The surface this binder covered was built mostly from helices and the loops beside them. It offered an exposed tyrosine, a nonpolar patch of proline and leucine, and polar side chains that included a glutamine and two arginines. It belonged to subunit IIB of a PTS sugar transporter from Traorella.

Target sequence: MINVVLVCNAGMSTSLLKARMNELGEGKYSVEAYSEQEYVKHTENADVILVGPQVRYLIDNIKAKTGNKIPVESIDPLAYGRMNATKILEQVDTIVGKK

The binder was a 69-residue miniprotein with an opening loop and two helices.

Starting sequence: SPNPYAGGLADYTEEQLEEAYRKSEDFVAEILAQRDELTDRELFILLEPAAELMGMLAAELIRQRRARQ

Backbone model:
């Protein structure tokens, strides 16, 4: 199981993206979404942190807070806007190096 | 130092709030420059959360300025 933490603003779009990623992943991924105010409490078991494009200014702070122990990347804006869970899960696979 | 990922926006300095606001404006400008590549729904998905964030950043900046008066 790959634990994915999404850091983005709360909202309907984030909830839909999370649901699509979990459904498409068919149990291979556990995707949870948190706001910039809440994510810190939920990074202990994260294999990857993906940052919503609207809050990509947080990336350096997230890396510092997690001691650079967890890969942190911004979601491509077009993939986010299109709710392209396939493309985003491919990004996760590349980051964690599962082949 | 203020740590935006250790708490809410109240932990940001005024300088950090202003910088986050400017970066949010830059993101909005970037998306609008690509508007012909995006549907209305895709634009809304990208821009609505940015607008909410900018409102929250502005509100907290105003709150902090009032608190130091």
């Amino acid at each position: 199981m790959i634990n994915v933490v999404l850091v983005c603003n709360a909202g309907m779009s984030t909830s839909l993206l999370k649901a699509r990623m979990n459904e498409l992943g068919e149990g291979k991924y556990s995707v949870e979404a948190y706001s910039e105010q809440e994510y810190v409490k939920h990074t202990e078991n994260a294999d990857v942190i993906l940052v919503g494009p609207q809050v990509r200014y947080l990336i350096d702070n997230i890396k510092a807070k997690t001691g650079n122990k967890i890969p942190v990347e911004s979601i491509d804006p077009l993939a986010y806007g299109r709710m392209n869970a396939t493309k985003i899960l491919e990004q996760v696979d590349t980051i964690v190096g599962k082949k | 130092s203020p740590n935006p990922y250790a708490g809410g926006l109240a932990d940001y300095t005024e300088e950090q709030l202003e910088e986050a606001y400017r970066k949010s404006e830059d993101f909005v400008a970037e998306i609008l420059a690509q508007r012909d590549e995006l549907t209305d729904r895709e634009l809304f998905i990208l821009l609505e959360p940015a607008a909410e964030l900018m409102g929250m950043l502005a509100a907290e900046l105003i709150r902090q300025r009032r608190a130091r008066q």

All structures and binding changes here were predicted by a model, and none were measured. Each candidate was made from, and compared with, the baseline, meaning the best design up to that point.

## Candidate 1: P49Q

P49Q, in the binder's second helix, was expected to reduce affinity sharply. The proline had rested against target Q54, and its backbone had hydrogen-bonded to target N9. With glutamine, the model could not place the binder reliably, leaving no contacts to explain the loss. The starting design remained the baseline.

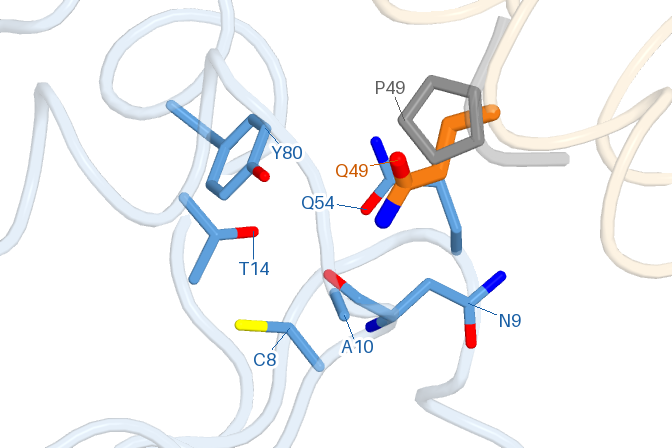
P49Q laid onto the earlier pose near target N9, Q54 and Y80, with the old side chain gray, the new one orange and target residues blue. Throughout, dashed lines are the polar contacts of just the one model drawn; the text goes by what most predictions agree on, which may be fewer bonds.

## Candidate 2: Y5Q, I31Y, A50H

A large drop in affinity was expected from Y5Q, I31Y and A50H, and they were discarded. Binder Y5 had lain against target V40 and K65, I31 had grazed target P77, and A50 had met target Q54. Larger rings at 31 and 50 may have crowded the interface, but the pose was too uncertain to tell.

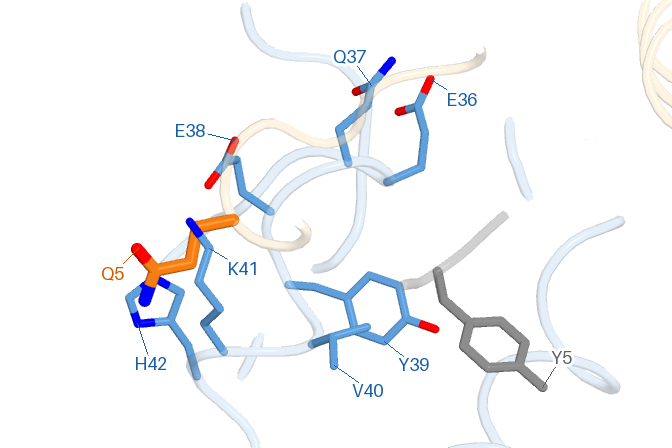
Y5Q laid onto the earlier pose, near target Y39, V40 and K41.

## Candidate 3: K23R, F27L, E37A, L53E

Together, K23R, F27L, E37A and L53E were expected to reduce affinity greatly. Binder K23 and L53 had both leaned on target Y57, F27 had covered target P53 and Q54, and the backbone of E37 had bonded to target R82. No dependable binding mode emerged. Losing a ring and putting charge beside the tyrosine were both plausible costs, and the set was dropped.

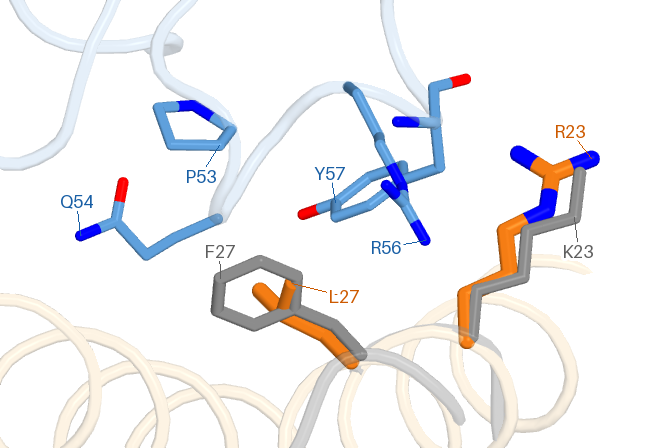
F27L and K23R laid onto the earlier pose, beside target P53, Q54, R56 and Y57.

## Candidate 4: Y5E, F27Y, L57I

Y5E, F27Y and L57I were expected to enhance affinity, and they became part of the baseline. In the first helix, binder Y27 kept the phenylalanine's contacts with target P53 and Q54 and also reached R56. Binder I57 settled against target Y57, where leucine had made no lasting contact, and binder K23 gained a salt bridge to target D60.

Broader packing may have outweighed the losses, which included the hold of binder Y5 on target V40 and K65 and that of binder L53 on target Y57.

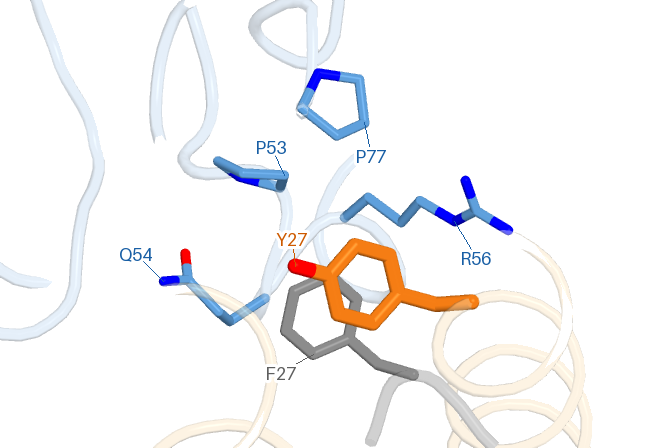
F27Y with target P53, Q54, R56 and P77.

## Candidate 5: Y12M, Q34M, I45F, P49Q

Affinity was expected to rise with Y12M, Q34M, I45F and P49Q, and all four were carried forward. Binder M12 lay against target Y57 and M34 against target P77 and L78, turning glancing contacts into nonpolar packing. F45 spread over target S13, Y80 and G81, while Q49 hydrogen-bonded to target S13, Q54 and Y80. Binder D11 gained a salt bridge to target K65, and binder E42 lost one to target R82.

P49Q had fared badly alone, so its effect apparently depended on its surroundings, perhaps including the phenylalanine one turn away.

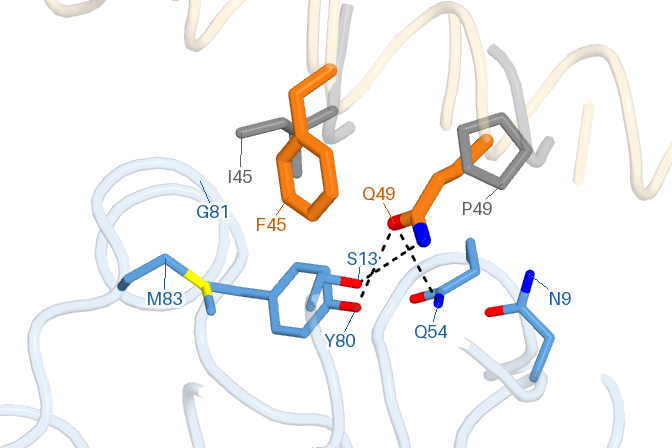
I45F and P49Q among target N9, S13, Q54, Y80, G81 and M83.

## Candidate 6: G8A, M34Y, L38I, E42V

G8A, M34Y, L38I and E42V were expected to reduce affinity and were not kept. Binder A8 gained contact with target E36, and V42 still met target G81 and R82. However, Y34 held target L78 without P77, and I38 only brushed L78, which leucine had packed against. Thinner coverage of this nonpolar patch was a possible cause.

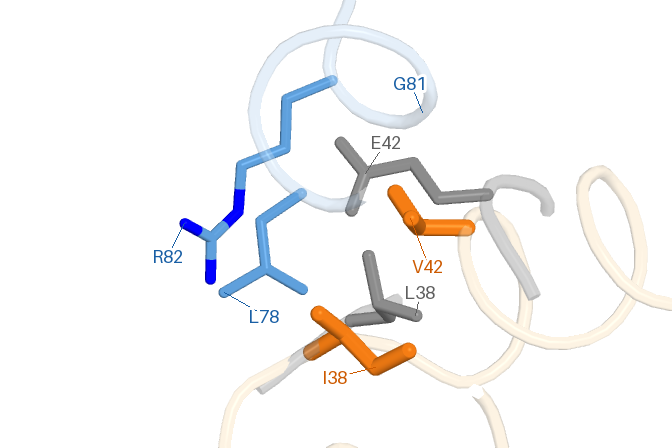
E42V and L38I beside target L78, G81 and R82.

## Candidate 7: L53A

On its own, L53A was expected to enhance affinity, and it joined the baseline. The leucine, in the second helix, had pressed against target N9, Q54, V55 and Y57, whereas alanine only skimmed them. Less contact was better here, suggesting that a small side chain let the helix sit more comfortably on this partly polar surface.

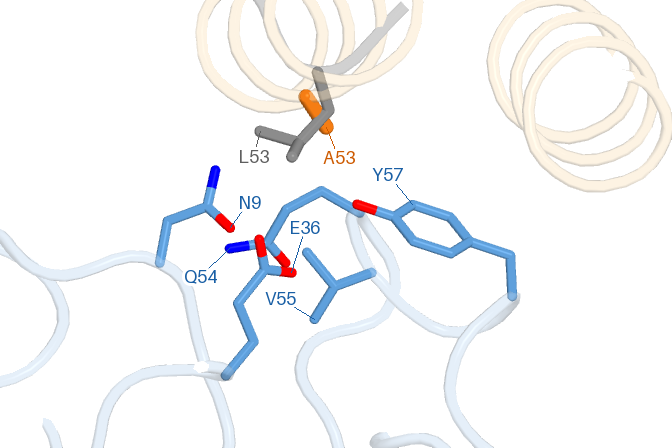
L53A facing target N9, E36, Q54, V55 and Y57.

## Candidate 8: P4Q, E42L, A53K

With P4Q, E42L and A53K, affinity was expected to fall steeply, so the baseline stood. Binder K53 looked productive, packing against target N9, Q54 and V55, hydrogen-bonding to N9 and forming a salt bridge with E36. Yet binder F45 lost target S13, and Q49 lost its hydrogen bond to target Q54. The long lysine may have disturbed these neighbors, though the other mutations could have contributed. Binder Q4 lost a faint touch on target V40, while L42 kept the glutamate's partners.

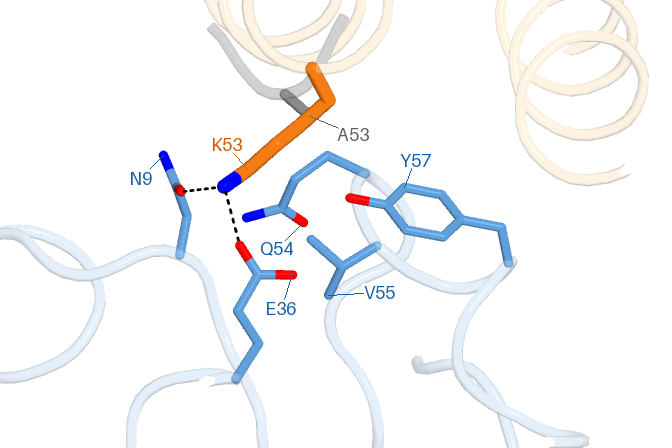
A53K with target N9, E36, Q54, V55 and Y57.

## Candidate 9: L9P, K23E, E52Q, M56D

The combination of L9P, K23E, E52Q and M56D was expected to enhance affinity and became the baseline. The contacts did not explain why. Binder P9 and E23 both loosened their packing on target Y57, Q52 still just grazed target N9, and D56 brought a negative charge near target E36. The gains lay elsewhere, with binder D11 packing against target K65 and binder A53 against target Q54.

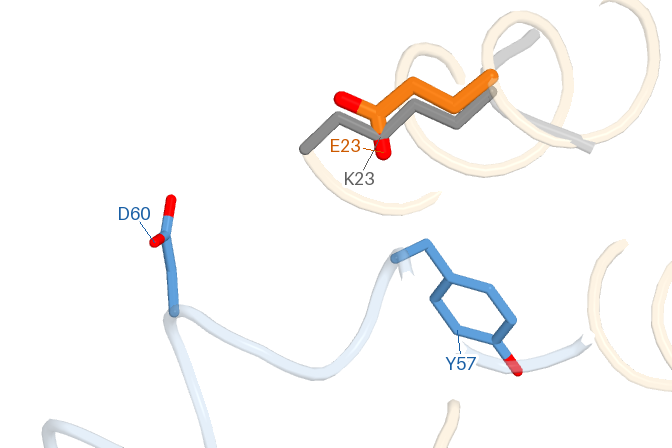
K23E near target Y57 and D60.

## Candidate 10: E30I, L38Y, L46V

E30I, L38Y and L46V were expected to reduce affinity severely and were set aside. Isoleucine could not maintain the salt bridge from binder E30 to target R56. The other two mutations reshaped leucines that had fitted against the target, L38 on L78 and L46 on Y80 and G81. The model found no trustworthy arrangement, so the costs could not be separated.

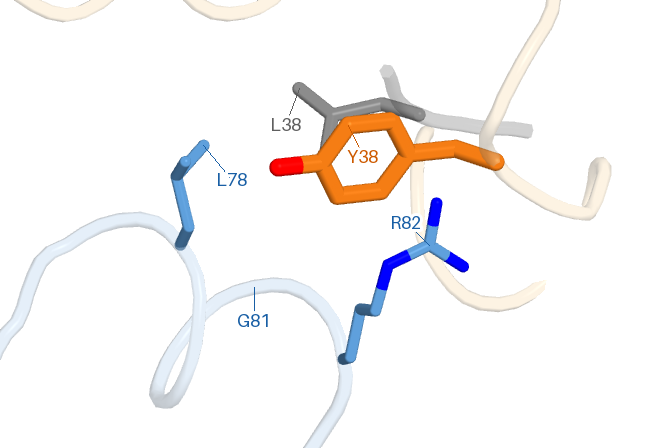
L38Y beside target L78, G81 and R82.

## Candidate 11: Q49N

Q49N was expected to leave affinity about unchanged. In the baseline, binder Q49 now simply packed against target Q54. The shorter asparagine kept that contact and added a hydrogen bond to the same residue. Either amide appeared to suit this polar spot, and glutamine stayed.

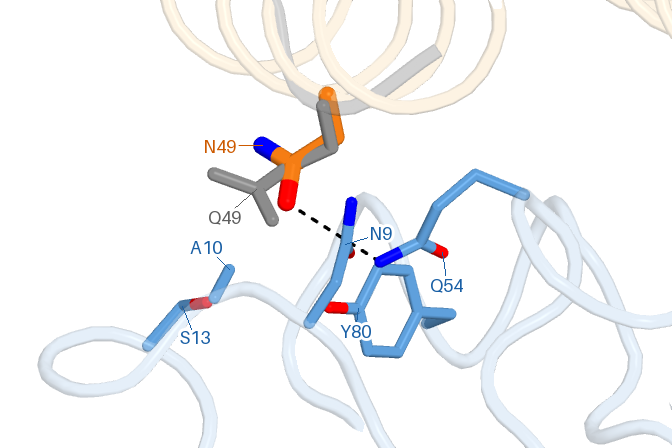
Q49N among target N9, A10, S13, Q54 and Y80.

## Candidate 12: Q16R, E42Q, L46K

A steep loss of affinity was expected for Q16R, E42Q and L46K, which were dropped. Binder Q16 had only brushed target N61, but E42 and L46 had covered the stretch from target Y80 to R82. Removing an acid and adding a lysine near that arginine may have been unfavorable, although the binder's position was left unresolved.

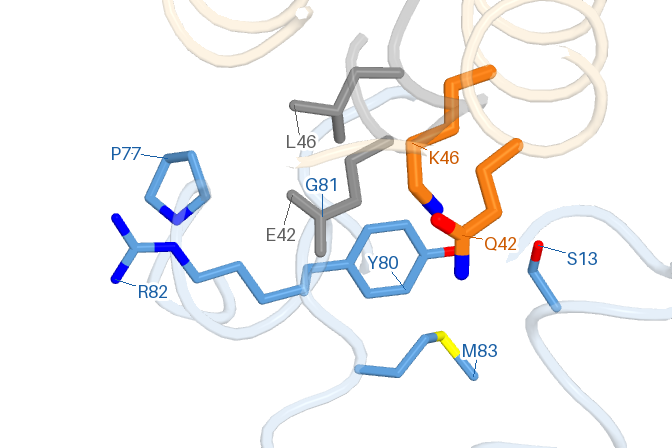
L46K and E42Q near target P77, Y80, G81 and R82.

## Candidate 13: Q52N

No real change in affinity was expected from Q52N. Both amides made only a glancing contact with target N9, so shortening this second-helix side chain had little to disturb. The baseline kept Q52.

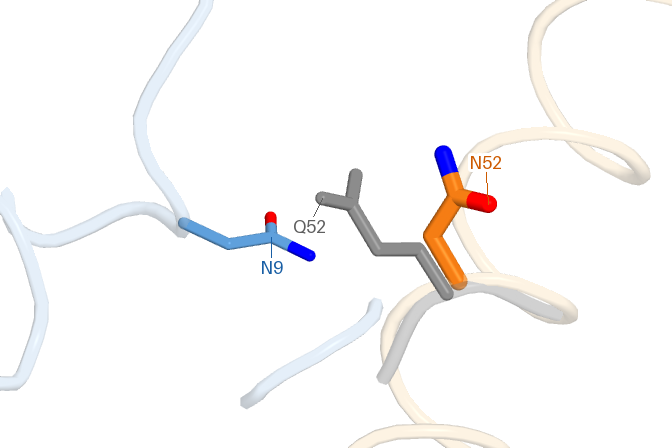
Q52N next to target N9.

## Candidate 14: E30M, E37G, A50P, I57L

E30M, E37G, A50P and I57L were expected to reduce affinity by a wide margin and went no further. Binder E30 had paired with target R56, E37 had met target L78 and R82, A50 had skimmed target Q54, and I57 had rested on target Y57. No reliable complex was predicted. Besides the lost acid at 30, glycine and proline may have unsettled the two helices.

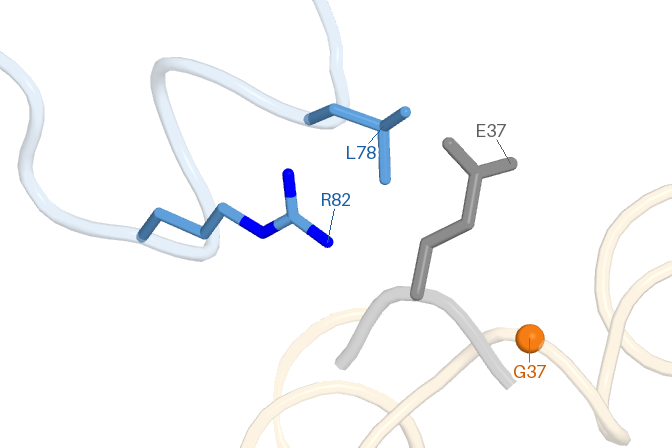
E37G beside target L78 and R82.

## Candidate 15: A6R, Q16Y, E42R, D56E

Affinity was expected to drop heavily with A6R, Q16Y, E42R and D56E, and none was retained. The backbone of binder A6 had bonded to target K65, and E42 had lain against target R82, so both new arginines risked meeting positive charges. Position 16 had hardly engaged the target, and 56 stayed acidic. With the placement uncertain, repulsion remained only a possibility.

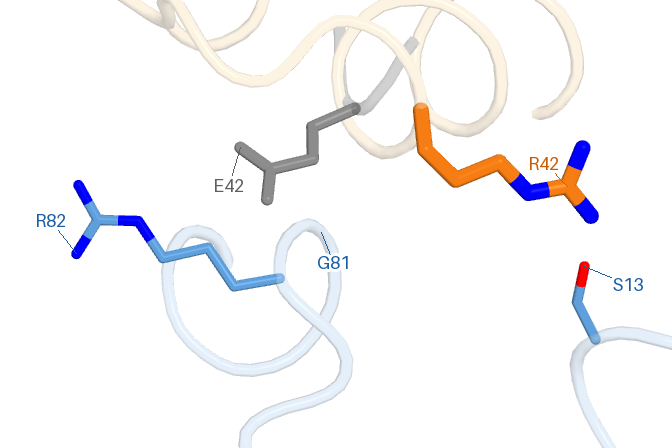
E42R laid onto the earlier pose, near target S13, G81 and R82.

## Candidate 16: P9L, Y27L, E37D, F45I

P9L, Y27L, E37D and F45I were expected to reduce affinity, leaving the baseline in place. Binder L9 regained target Y57, and L27 and D37 kept their predecessors' partners. The clearest change was at binder 45, where phenylalanine had spanned target S13, Y80, G81 and M83 but isoleucine only grazed S13. That lost coverage was a likely contributor, along with the loss of a backbone hydrogen bond between binder G8 and target E36.

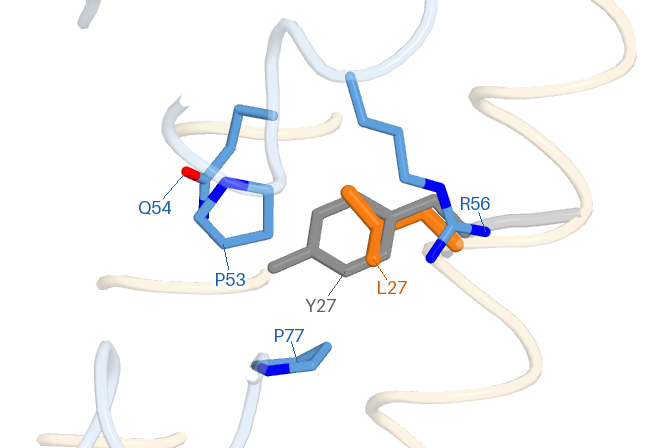
Y27L with target P53, Q54, R56 and P77.

## Candidate 17: E5D, G7R, L46F, A50R

A major reduction in affinity was expected from E5D, G7R, L46F and A50R, which were discarded. Binder E5 and G7 had lightly touched target Q37 and V40, L46 had packed on target Y80 and G81, and A50 had sat near target Q54. Three of these side chains grew, so crowding was plausible, but the model settled on no convincing pose.

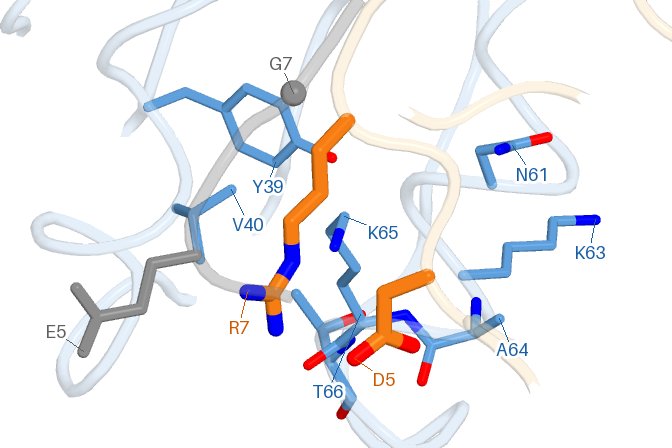
G7R and E5D laid onto the earlier pose, near target Y39, V40, N61 and K65.

## Candidate 18: A53M

A53M alone was expected to reduce affinity sharply, and alanine stayed. Methionine kept the contact with target Q54 and added target Y57, while binder D11 lost its packing against target K65. As with leucine and lysine, a larger side chain at binder 53 touched more of the target yet fared worse than alanine, suggesting limited room.

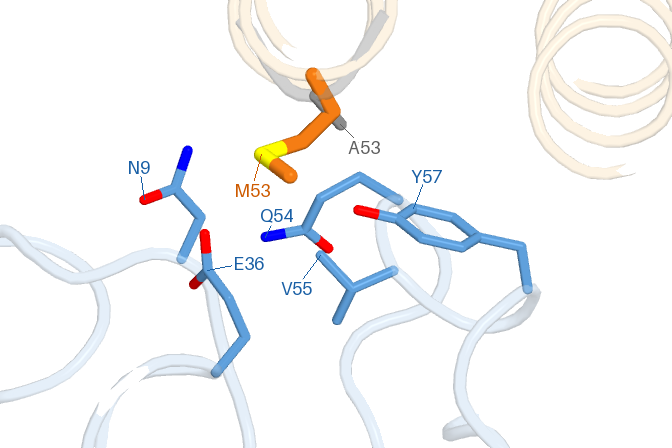
A53M facing target N9, E36, Q54, V55 and Y57.

## The resulting design

Candidate 9 was the best overall, carrying the mutations from candidates 4, 5, 7 and 9. Its predicted affinity was far above that of the starting design, and its interface was modelled with confidence.

Final sequence: SPNPEAGGPADMTEEQLEEAYRESEDYVAEILAMRDELTDRELFFLLEQAAQAMGDIAAELIRQRRARQ

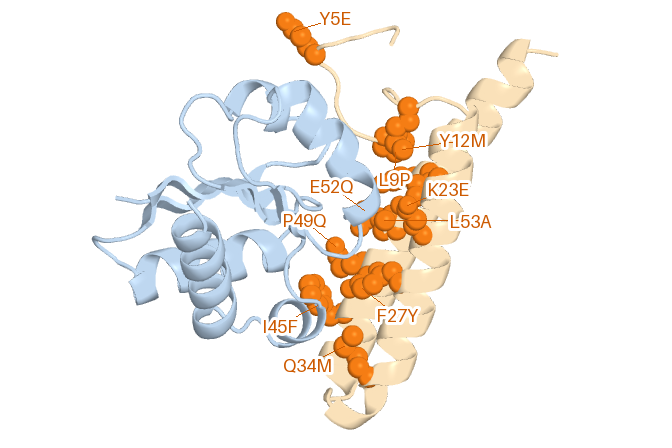
The final complex, with the target pale blue, the binder pale orange and side chains that differ from the start as orange spheres.

The predictions favored broad packing around a small central residue. Aromatic side chains suited binder 27, over target P53, Q54, R56 and P77, and binder 45, over target S13, Y80, G81 and M83. Binder M34 and L38 covered the target's P77 and L78 patch, L46 lay on target Y80 and G81, and M12, A20 and I57 gathered around target Y57.

Among polar positions, the favored design kept binder E30 for target R56, D11 for target K65, and E37 and E42 beside target R82. Its opening loop made backbone hydrogen bonds to target E36 and K65. Either glutamine or asparagine served at binder 49 and 52.

Every candidate that replaced binder E30, E42, L46 or A50 fared worse, although always with other mutations, so these were cautions rather than isolated effects. The firmest preference came from single mutations at binder 53, where the predictions favored alanine and argued against bulk, even when it added contacts.